# An antibody Fv against a Paracoccaceae phage tail assembly chaperone

This site on a phage tail assembly chaperone from Paracoccaceae poses a mixed chemical problem. Aspartate and glutamate side chains cluster beside a loop bearing a tryptophan, and largely nonpolar helical surfaces lie nearby. A binder has to accommodate both charge and grease within one footprint.

Target sequence: MFNVVTIPKFTRTVKVQVPDGDSHVEQSFKANFQVLSDDKSEGLNWSDIDGIKAFLREAMISADELVDEKNEPVAFSDEIREGLLSLPYVRVALLKTYTLAQVQESVGN

Starting Fv: VH: QVQLVQSGAEVKKPGSSVKVSCKASGGNFSSNAYIWVRQAPGQGLEWMGRIRPKDGKTNYAQKFQGRVTITADKSTTTAYMELSSLRSEDTAVYYCARGVFIGINYDIVDWGQGTLVTVSS VL: DIQMTQSPSTLSASVGDRVTITCRASQSIFYNLAWYQQKPGKAPKLLIYKFGILHSGVPSRFSGSGSGTEFTLTISSLQPDDFATYYCQQTQSVRYTFGQGTKLEIK

Here is the predicted structure of the unmutated complex.
């Protein structure tokens, strides 16, 4: 039975490849997403960074398991959201995670 | 799998129009998108336009704006593409394809068998 | 529009070879890329979507990688059935664009 009224929400570990010298290190956090309808998602302009940020701002409701440079927990806030979204490699990881979470639903029976 | 069966080959004169049908069986016609792509002899794939049957919304490639009309009939699960003011360079195989919404857009998953349209005097 | 450029245009190889085809986008498409295989006289067939996810029924010798603007399709051990033309396509924009194709021929 599918509930057509409720906006589906899901949580995923977001694995981020963070630049470090000549290589990358993997860091991760938990993102809490909501599913955006095709009407909201259609027409996303990837050449428009502000548009990509607006999409991710709506799709990612919150995040957990964030730490500061002293390795102490950081609460999710609007300031933290904008900080995460300002980083290209975080935007890439968020979008990859969001998109792939929907593959089983869209392509499988 | 969804099967897409297109109407048969056509021979047309310059200045006329052609309407190609694409019957979908299986799947969920209203929740998918139907994409039209053509391929001229010996050439690559060229997107023409797309329709969402649930609300009839269309998007057209600029090259074809004003000459192409894409429609869908939900009761017969059939998409249509009509190309007007035909020229010899419109000779091509015309494909319909089914798009499934994944993440941010419709990804093409299934293709019809293609319809050859030959435009000659 | 987002331009998609494939290289090489033609690739000659033998059965058993490892082959790689490259697709470059004119701007970032993140992971929104598909690969299609087309044999003469036939419709294209989906191989890979979202850069690296194999479509149902596609042999595991096919793989995709990349992100952003550069993507690759790899066939790890070429089979006779793999001689075909391959197209990449971005799905980031509603204005779909395809690469120009790579013809994979028997050497």
């Amino acid at each position: 039975m599918f509930n057509v009224v409720t906006i589906p929400k899901f949580t995923r570990t977001v694995k981020v490849q963070v630049p470090d010298g000549d290589s990358h290190v993997e860091q991760s956090f938990k993102a809490n997403f909501q599913v955006l309808s095709d009407d909201k998602s259609e027409g996303l302009n990837w050449s428009d960074i502000d548009g990509i940020k607006a999409f991710l701002r709506e799709a990612m409701i919150s995040a957990d398991e964030l730490v500061d440079e002293k390795n102490e927990p950081v609460a999710f806030s609007d300031e933290i959201r904008e900080g995460l979204l300002s980083l290209p490699y975080v935007r890439v990881a968020l979008l990859k995670t969001y998109t792939l979470a929907q593959v089983q639903e869209s392509v499988g029976n | 799998q969804v099967q897409l069966v297109q109407s048969g080959a056509e021979v047309k004169k310059p200045g006329s129009s052609v309407k190609v049908s694409c019957k979908a069986s299986g799947g969920n016609f209203s929740s998918n998108a139907y994409i039209w792509v053509r391929q001229a002899p010996g050439q690559g794939l060229e997107w023409m336009g797309r329709i969402r049957p649930k609300d009839g919304k269309t998007n057209y490639a600029q090259k074809f704006q004003g000459r192409v009309t894409i429609t869908a009939d939900k009761s017969t699960t059939t998409a249509y593409m009509e190309l007007s003011s035909l020229r010899s360079e419109d000779t091509a195989v015309y494909y319909c394809a089914r798009g499934v919404f994944i993440g941010i857009n419709y990804d093409i998953v299934d293709w019809g068998q293609g319809t050859l349209v030959t435009v000659s005097s | 529009d987002i331009q998609m450029t494939q290289s090489p245009s033609t690739l000659s190889a033998s059965v058993g070879d490892r082959v790689t085809i490259t697709c470059r986008a004119s701007q970032s498409i993140f992971y929104n890329l598909a690969w299609y295989q087309q044999k003469p006289g036939k419709a294209p067939k989906l191989l890979i979507y979202k850069f690296g996810i194999l479509h149902s029924g596609v042999p595991s010798r096919f793989s995709g990688s990349g992100s952003g603007t550069e993507f690759t399709l790899t066939i790890s051990s070429l089979q006779p059935d793999d001689f075909a033309t391959y197209y990449c396509q971005q799905t980031q924009s509603v204005r779909y664009t395809f690469g120009q194709g790579t013809k994979l021929e028997i050497k």

All structures and outcomes here are model predictions, untested by experiment. HC and LC denote the binder's heavy and light chains, each numbered sequentially. Every mutant is compared with the parent, the best design up to that point.

At the start, HC R50, R52 and K54 form salt bridges within the target's acidic cluster of D38, D39 and E42. CDR-H3 reaches from that cluster to target W46, V103 and S106, while the LC lies mostly along the nonpolar helices.

## 1. HC R52Y

The replacement is R to Y at position 52, in CDR-H2, where the arginine forms salt bridges with target D38, D39 and E42. It is predicted to diminish binding. The mutant has no reliable pose, but a neutral phenol is plausibly a poor substitute for a cation among carboxylates.

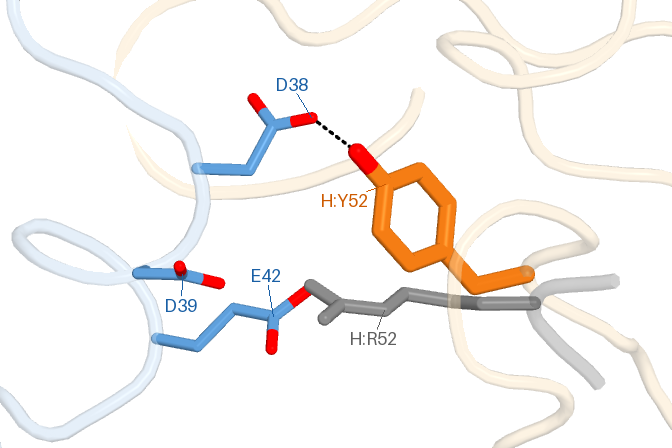
HC R52Y beside target D38, D39 and E42, with the old side chain gray, the new one orange and target residues blue. Each close-up shows one of several predicted models, with close polar atoms joined by dashes; the description keeps to bonds found in a majority of the models.

## 2. LC F30N

LC F30, in CDR-L1, rests against target I52, V92 and L95. Changing F to N at position 30 is predicted to diminish binding. The complex is too uncertain to assign new contacts. A small polar amide probably cannot cover these aliphatic side chains as the ring does.

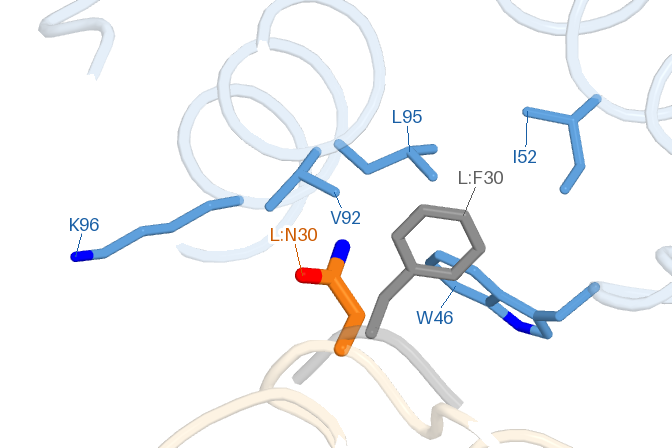
LC F30N with target W46, I52, V92, L95 and K96.

## 3. HC F101L

This mutant changes F to L at position 101 of CDR-H3. The phenylalanine lies against target D38 and S41, and its backbone hydrogen-bonds to target S106. Predicted binding diminishes, and the model settles on no dependable arrangement. Leucine is also hydrophobic, so the ring's size or flatness may be what matters.

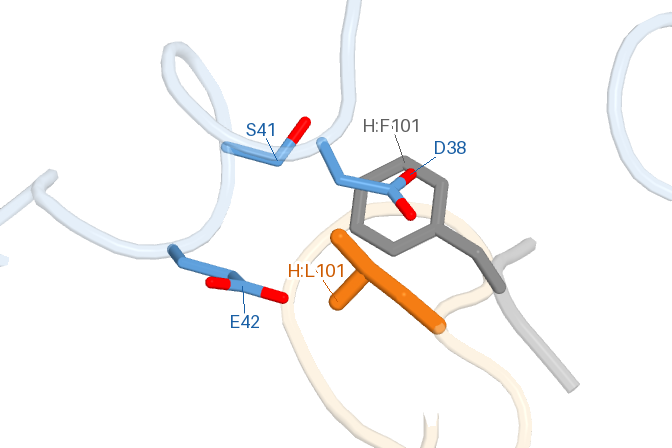
HC F101L with target D38, S41 and E42.

## 4. HC D55Y

HC D55 sits close to target D39, a like charge. With D to Y at position 55, predicted binding is about the same, so the parent stays. The tyrosine leans on D39 and HC R52 adds contact with target E42, but HC K54 loses its salt bridge to target D38. That loss may offset any relief from repulsion.

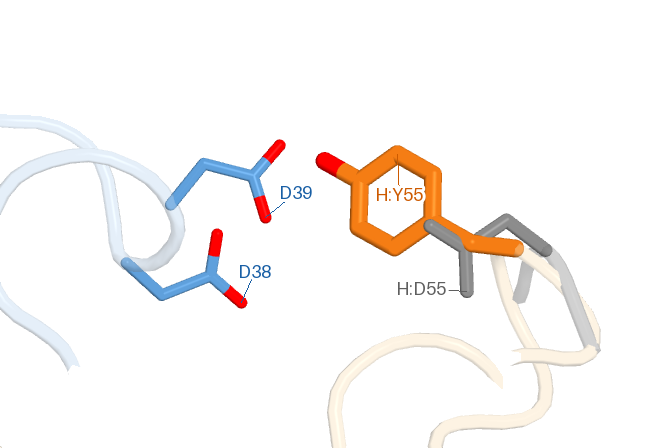
HC D55Y with target D38 and D39.

## 5. HC R52N

Here the change is R to N at position 52, the arginine that pairs with target D38, D39 and E42. The model predicts diminished binding and gives no trustworthy pose. Asparagine can donate hydrogen bonds but is short and uncharged. Together with the tyrosine result, this suggests a need for a long, positive side chain.

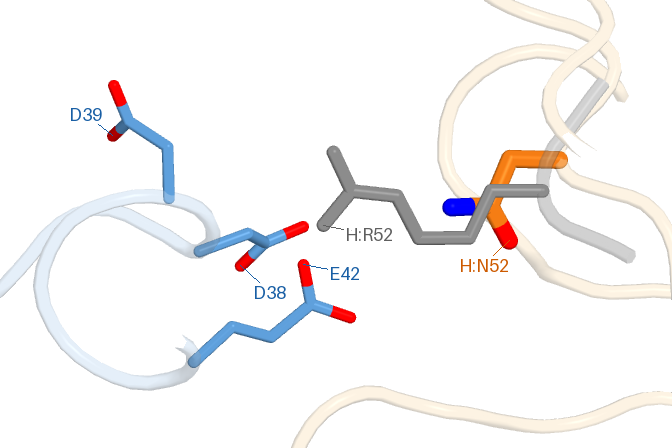
HC R52N with target D38, D39 and E42.

## 6. HC Y106L

In CDR-H3, HC Y106 both hydrogen-bonds to target D38 and lies against it. Replacing Y with L at position 106 is predicted to diminish binding, and the mutant's placement is unresolved. Leucine lacks both hydroxyl and ring, and either could matter beside the carboxylate.

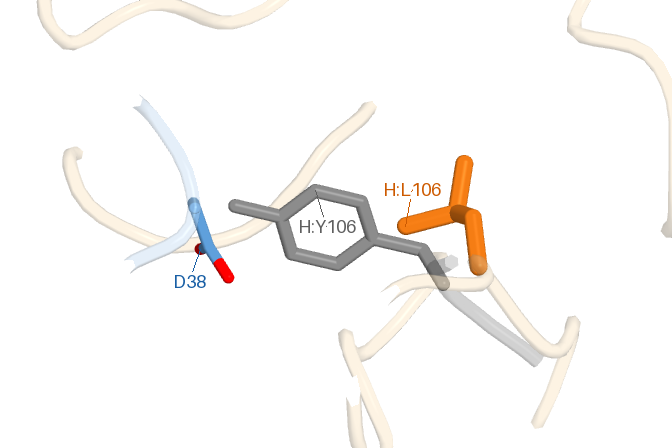
HC Y106L with target D38.

## 7. HC I104P

The replacement is I to P at position 104 of CDR-H3, whose isoleucine contacts target W46 and F55. Predicted binding hardly changes, and the parent is kept.

Proline retains only W46, and the pose shifts. HC R98 gains a hydrogen bond to target S106, while HC V100 and I102 reach target Q102 and T99. LC F30, Y31 and K50 lose target L95, K96 and T99, respectively. The gains and losses appear to balance.

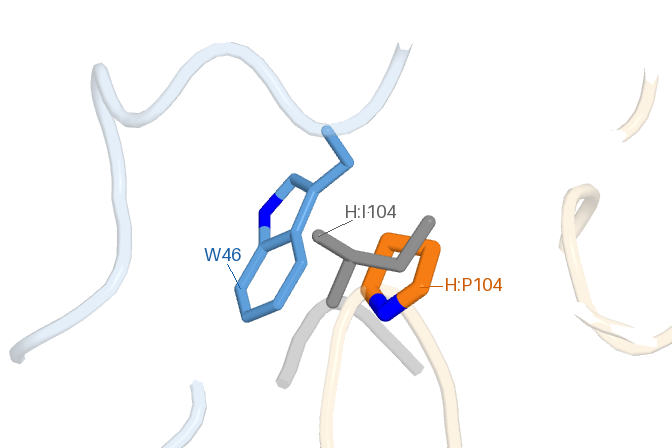
HC I104P with target W46, the old binder laid onto the new pose.

## 8. LC Y31L

LC Y31, in CDR-L1, touches target V92 and K96. Changing Y to L at position 31 leaves predicted binding essentially level, and the parent stands. Leucine keeps K96 and trades V92 for L100, while HC I104 loses target F55 and LC F30 loses target I52. An aliphatic side chain seems adequate on this helical surface.

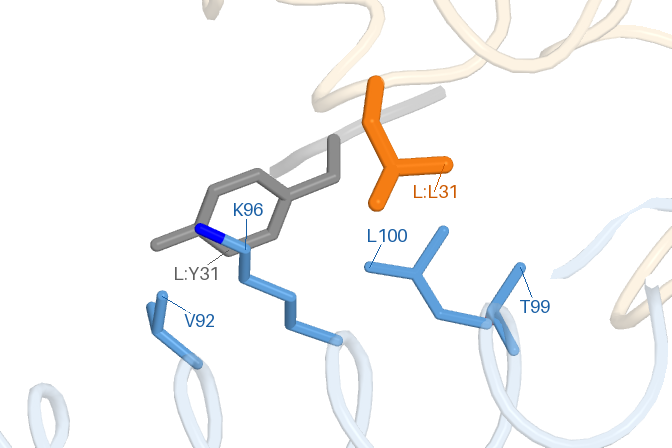
LC Y31L with target V92, K96, T99 and L100.

## 9. LC L33V

This mutant changes L to V at position 33, a CDR-L1 residue with no persistent target contact. It is predicted to boost binding greatly and becomes the parent.

Valine makes no steady contact either. However, LC F51 now lies against target W46, L95 and T99, while LC Y31 lets go of target K96. A smaller residue beneath the loops may let F51 settle more fully onto the nonpolar surface.

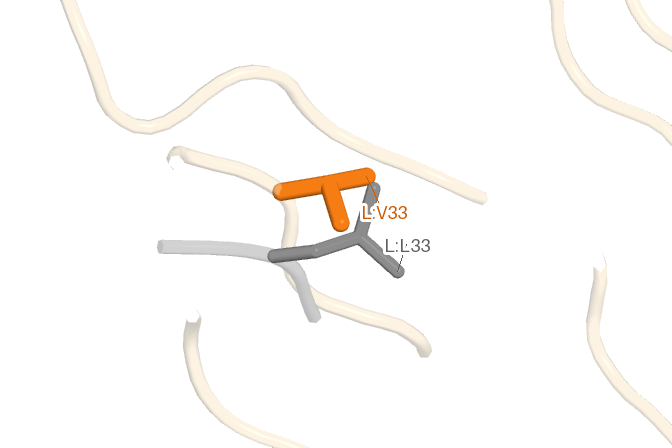
LC L33V, with no target residue close enough to draw.

## 10. LC S28T

In the new parent, LC S28 of CDR-L1 only grazes target S47. The replacement of S with T at position 28 is predicted to diminish binding sharply.

Threonine holds no contact, and the pose moves. LC F30 loses target W46, HC I102 loses target V103, and HC G103 loses its backbone hydrogen bond to target Q102. New contacts, including LC I53 with V103, apparently do not compensate. The added methyl branch may disturb the loop's shape.

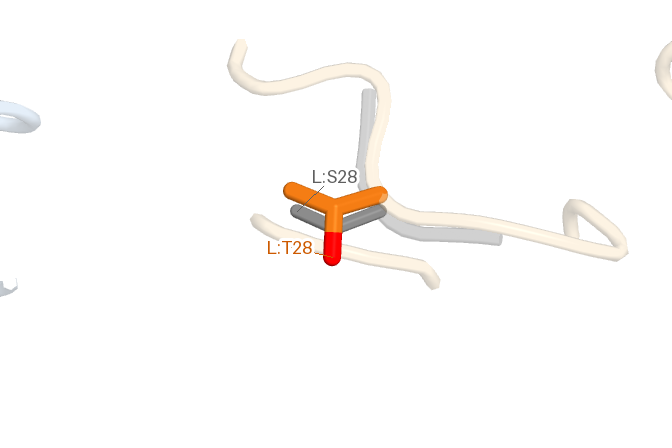
LC S28T, the old binder laid onto the new pose, with no target residue close enough to draw.

## 11. HC K57N

HC K57, in CDR-H2, makes only glancing contact with target E42. Predicted binding diminishes when K changes to N at position 57. Asparagine has no lasting contact, HC R52 loses its salt bridges to target D38 and D39, and LC F30 loses target I52, although CDR-H3 picks up target S37, S106 and V107. Even a peripheral positive charge may help hold this loop at the acidic cluster.

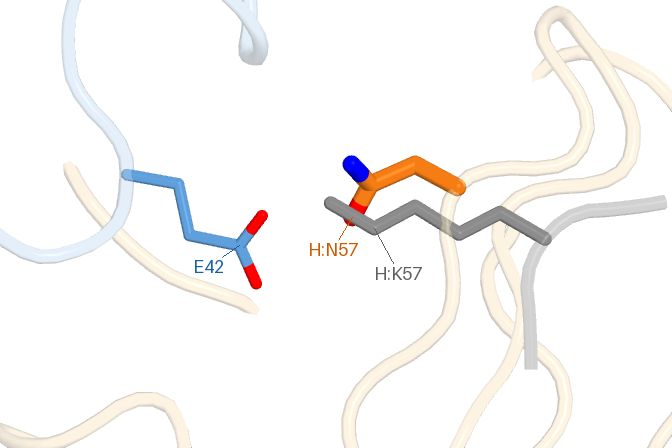
HC K57N with target E42.

## 12. LC Q92N

The replacement is Q to N at position 92 of CDR-L3, where the parent's glutamine hydrogen-bonds to target N45. A large drop in binding is predicted. The shorter amide bonds to target S47 instead, LC F30 loses target W46 and V92, and HC K54 loses its salt bridge to target D39. The new hydrogen bond may favor an arrangement that suits F30 less well.

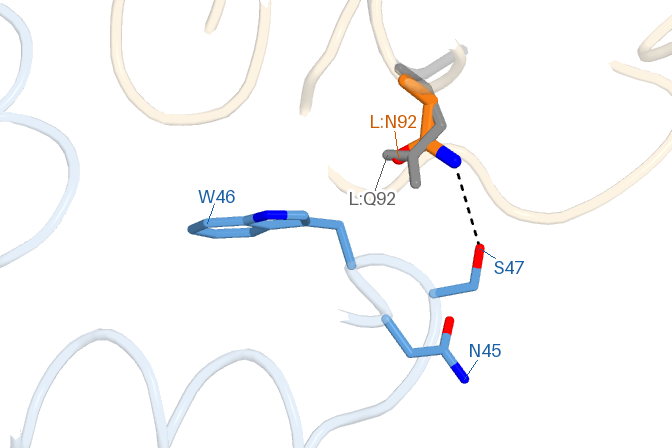
LC Q92N with target N45, W46 and S47.

## 13. LC S93N

LC S93, also in CDR-L3, has no regular contact with the target. Changing S to N at position 93 is predicted to boost binding, and this mutant becomes the parent, carrying LC V33 along. Asparagine likewise stays off the target, and no contact changes are evident elsewhere. The contacts do not explain the gain.

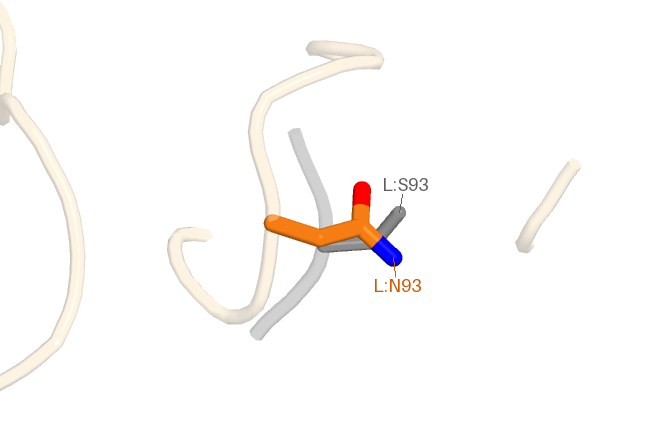
LC S93N, with no target residue close enough to draw.

## 14. LC I29V

This mutant changes I to V at position 29 of CDR-L1, where the isoleucine just brushes target S47. Predicted binding diminishes steeply.

Valine loses that touch. HC F101 and Y106 lose target E42, HC I104 exchanges target L44 for F55, and LC Y31 regains target K96. Position 29 commonly points inward to support CDR-L1, so removing one carbon may alter how the whole Fv sits.

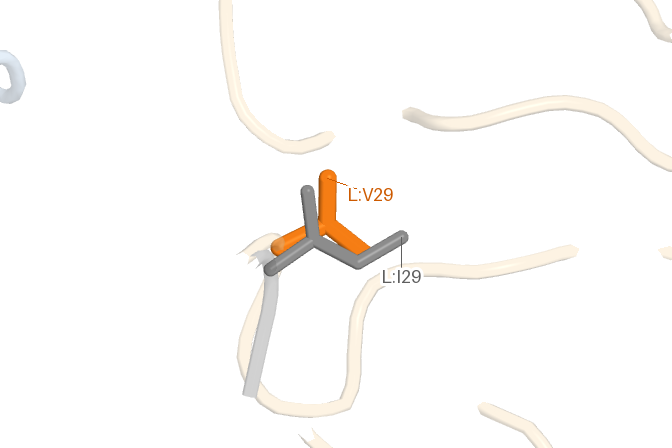
LC I29V, the old binder laid onto the new pose, with no target residue close enough to draw.

## 15. HC F101T

In the current parent, HC F101 spans target D38, S41 and E42. The change of F to T at position 101 is predicted to diminish binding greatly.

Threonine reaches only D38. HC R52 and K54 lose their salt bridges to that aspartate, and HC G103 loses its hydrogen bond to target Q102, although HC K57 now pairs with E42. The ring may brace the surrounding polar contacts.

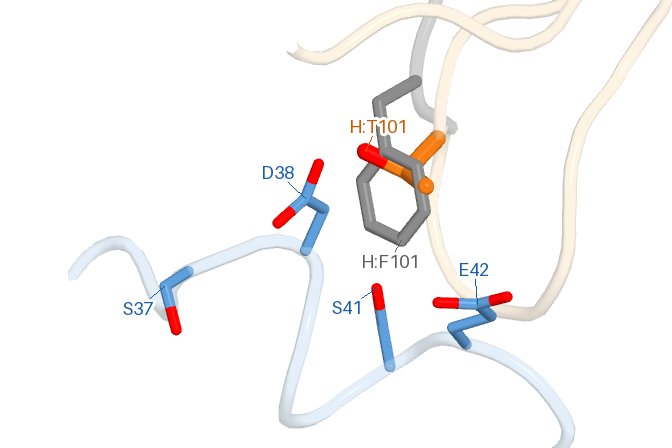
HC F101T with target S37, D38, S41 and E42.

## 16. HC F101I

Here F changes to I at position 101, replacing the ring that covers target D38, S41 and E42. The prediction is much weaker binding.

Isoleucine keeps D38 and S41, and LC N32 gains target W46. However, HC R52 loses its salt bridge to D38, HC Y106 no longer lies against D38, and LC F30 loses its backbone hydrogen bond to target S47. As with leucine, hydrophobicity alone seems insufficient.

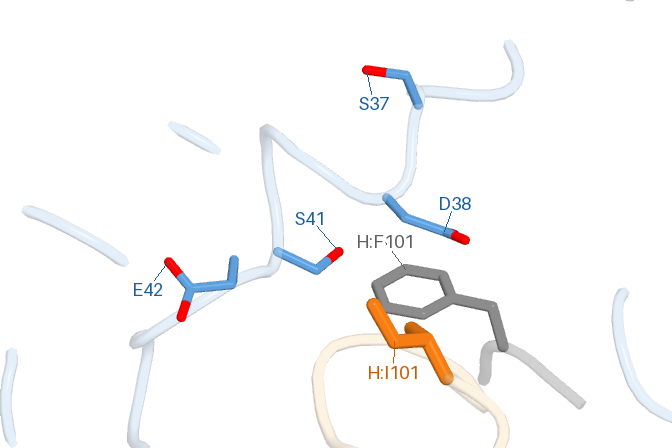
HC F101I with target S37, D38, S41 and E42.

## 17. LC Q92A

The replacement is Q to A at position 92, the glutamine that hydrogen-bonds to target N45. Predicted binding is roughly unchanged, and the parent remains.

Alanine only skims target L44 and W46. HC I104 gains target F55 and a backbone hydrogen bond to target S41, HC F101 trades target S41 and E42 for S37, and HC K54 loses target D39. The N45 bond thus looks dispensable, and asparagine's penalty probably comes from what it introduces.

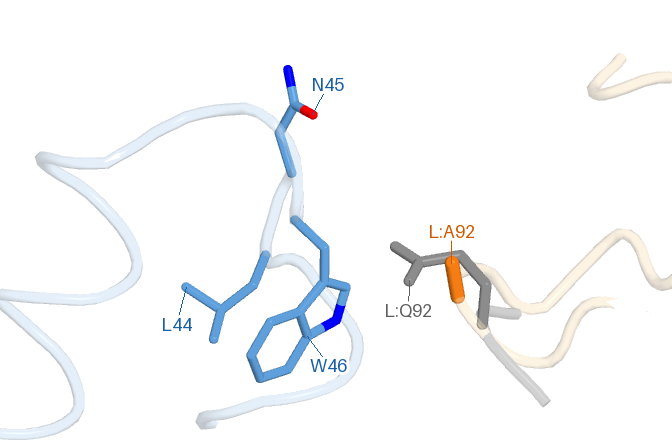
LC Q92A with target L44, N45 and W46.

## 18. HC F101N

This mutant changes F to N at position 101, where the phenylalanine contacts target D38, S41 and E42. It is predicted to diminish binding severely.

Asparagine hydrogen-bonds to D38 and S41, HC I102 gains target T99 and Q102, and LC Q92 gains target W46. Yet HC R52 loses its salt bridge to D38, HC K54 its bridge to target D39, and HC G103 its bond to Q102. Local hydrogen bonds apparently cannot replace the ring's broad surface.

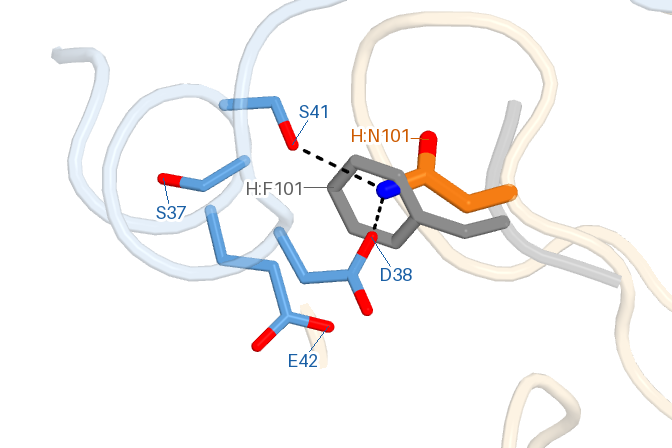
HC F101N with target S37, D38, S41 and E42.

## The resulting design

The best design is mutant 13, which carries L to V at LC position 33 and S to N at LC position 93. It is predicted to bind far better than the starting Fv, with moderate confidence in the modelled interface.

Final Fv: VH: QVQLVQSGAEVKKPGSSVKVSCKASGGNFSSNAYIWVRQAPGQGLEWMGRIRPKDGKTNYAQKFQGRVTITADKSTTTAYMELSSLRSEDTAVYYCARGVFIGINYDIVDWGQGTLVTVSS VL: DIQMTQSPSTLSASVGDRVTITCRASQSIFYNVAWYQQKPGKAPKLLIYKFGILHSGVPSRFSGSGSGTEFTLTISSLQPDDFATYYCQQTQNVRYTFGQGTKLEIK

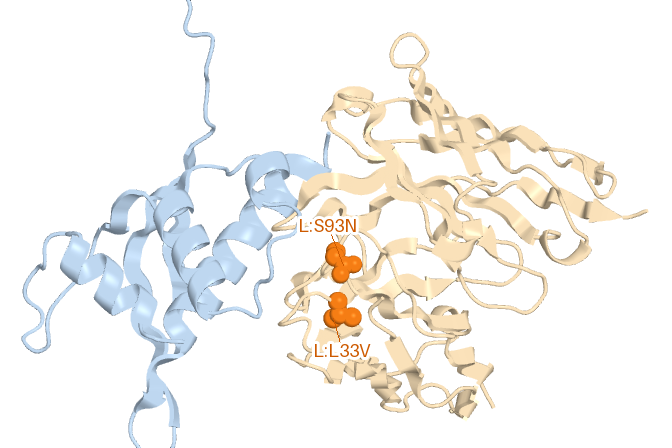
The whole final complex, with the target pale blue, the binder pale orange and side chains that differ from the start as orange spheres.

## What this target wants

At target D38, D39 and E42, the predictions favor positive charge flanked by aromatic rings. That means arginine at HC 52, lysine at HC 57, phenylalanine at HC 101 and tyrosine at HC 106. HC R50 and K54 also form salt bridges, though neither is varied.

On the nonpolar surface around target W46, I52, V92 and L95, they favor a large hydrophobic side chain at LC 30. LC F51 spreads over W46, L95, K96 and T99 in the best design. The predicted gains come from residues without steady target contact, LC V33 and N93, so supporting positions deserve attention too.

The predictions argue against neutralizing HC 52 or 57, removing the rings at HC 101, HC 106 or LC 30, and placing asparagine at LC 92. They also disfavor seemingly mild replacements of LC S28 with threonine and LC I29 with valine. Tyrosine at HC 55, proline at HC 104, leucine at LC 31 and alanine at LC 92 are tolerated, without predicted benefit.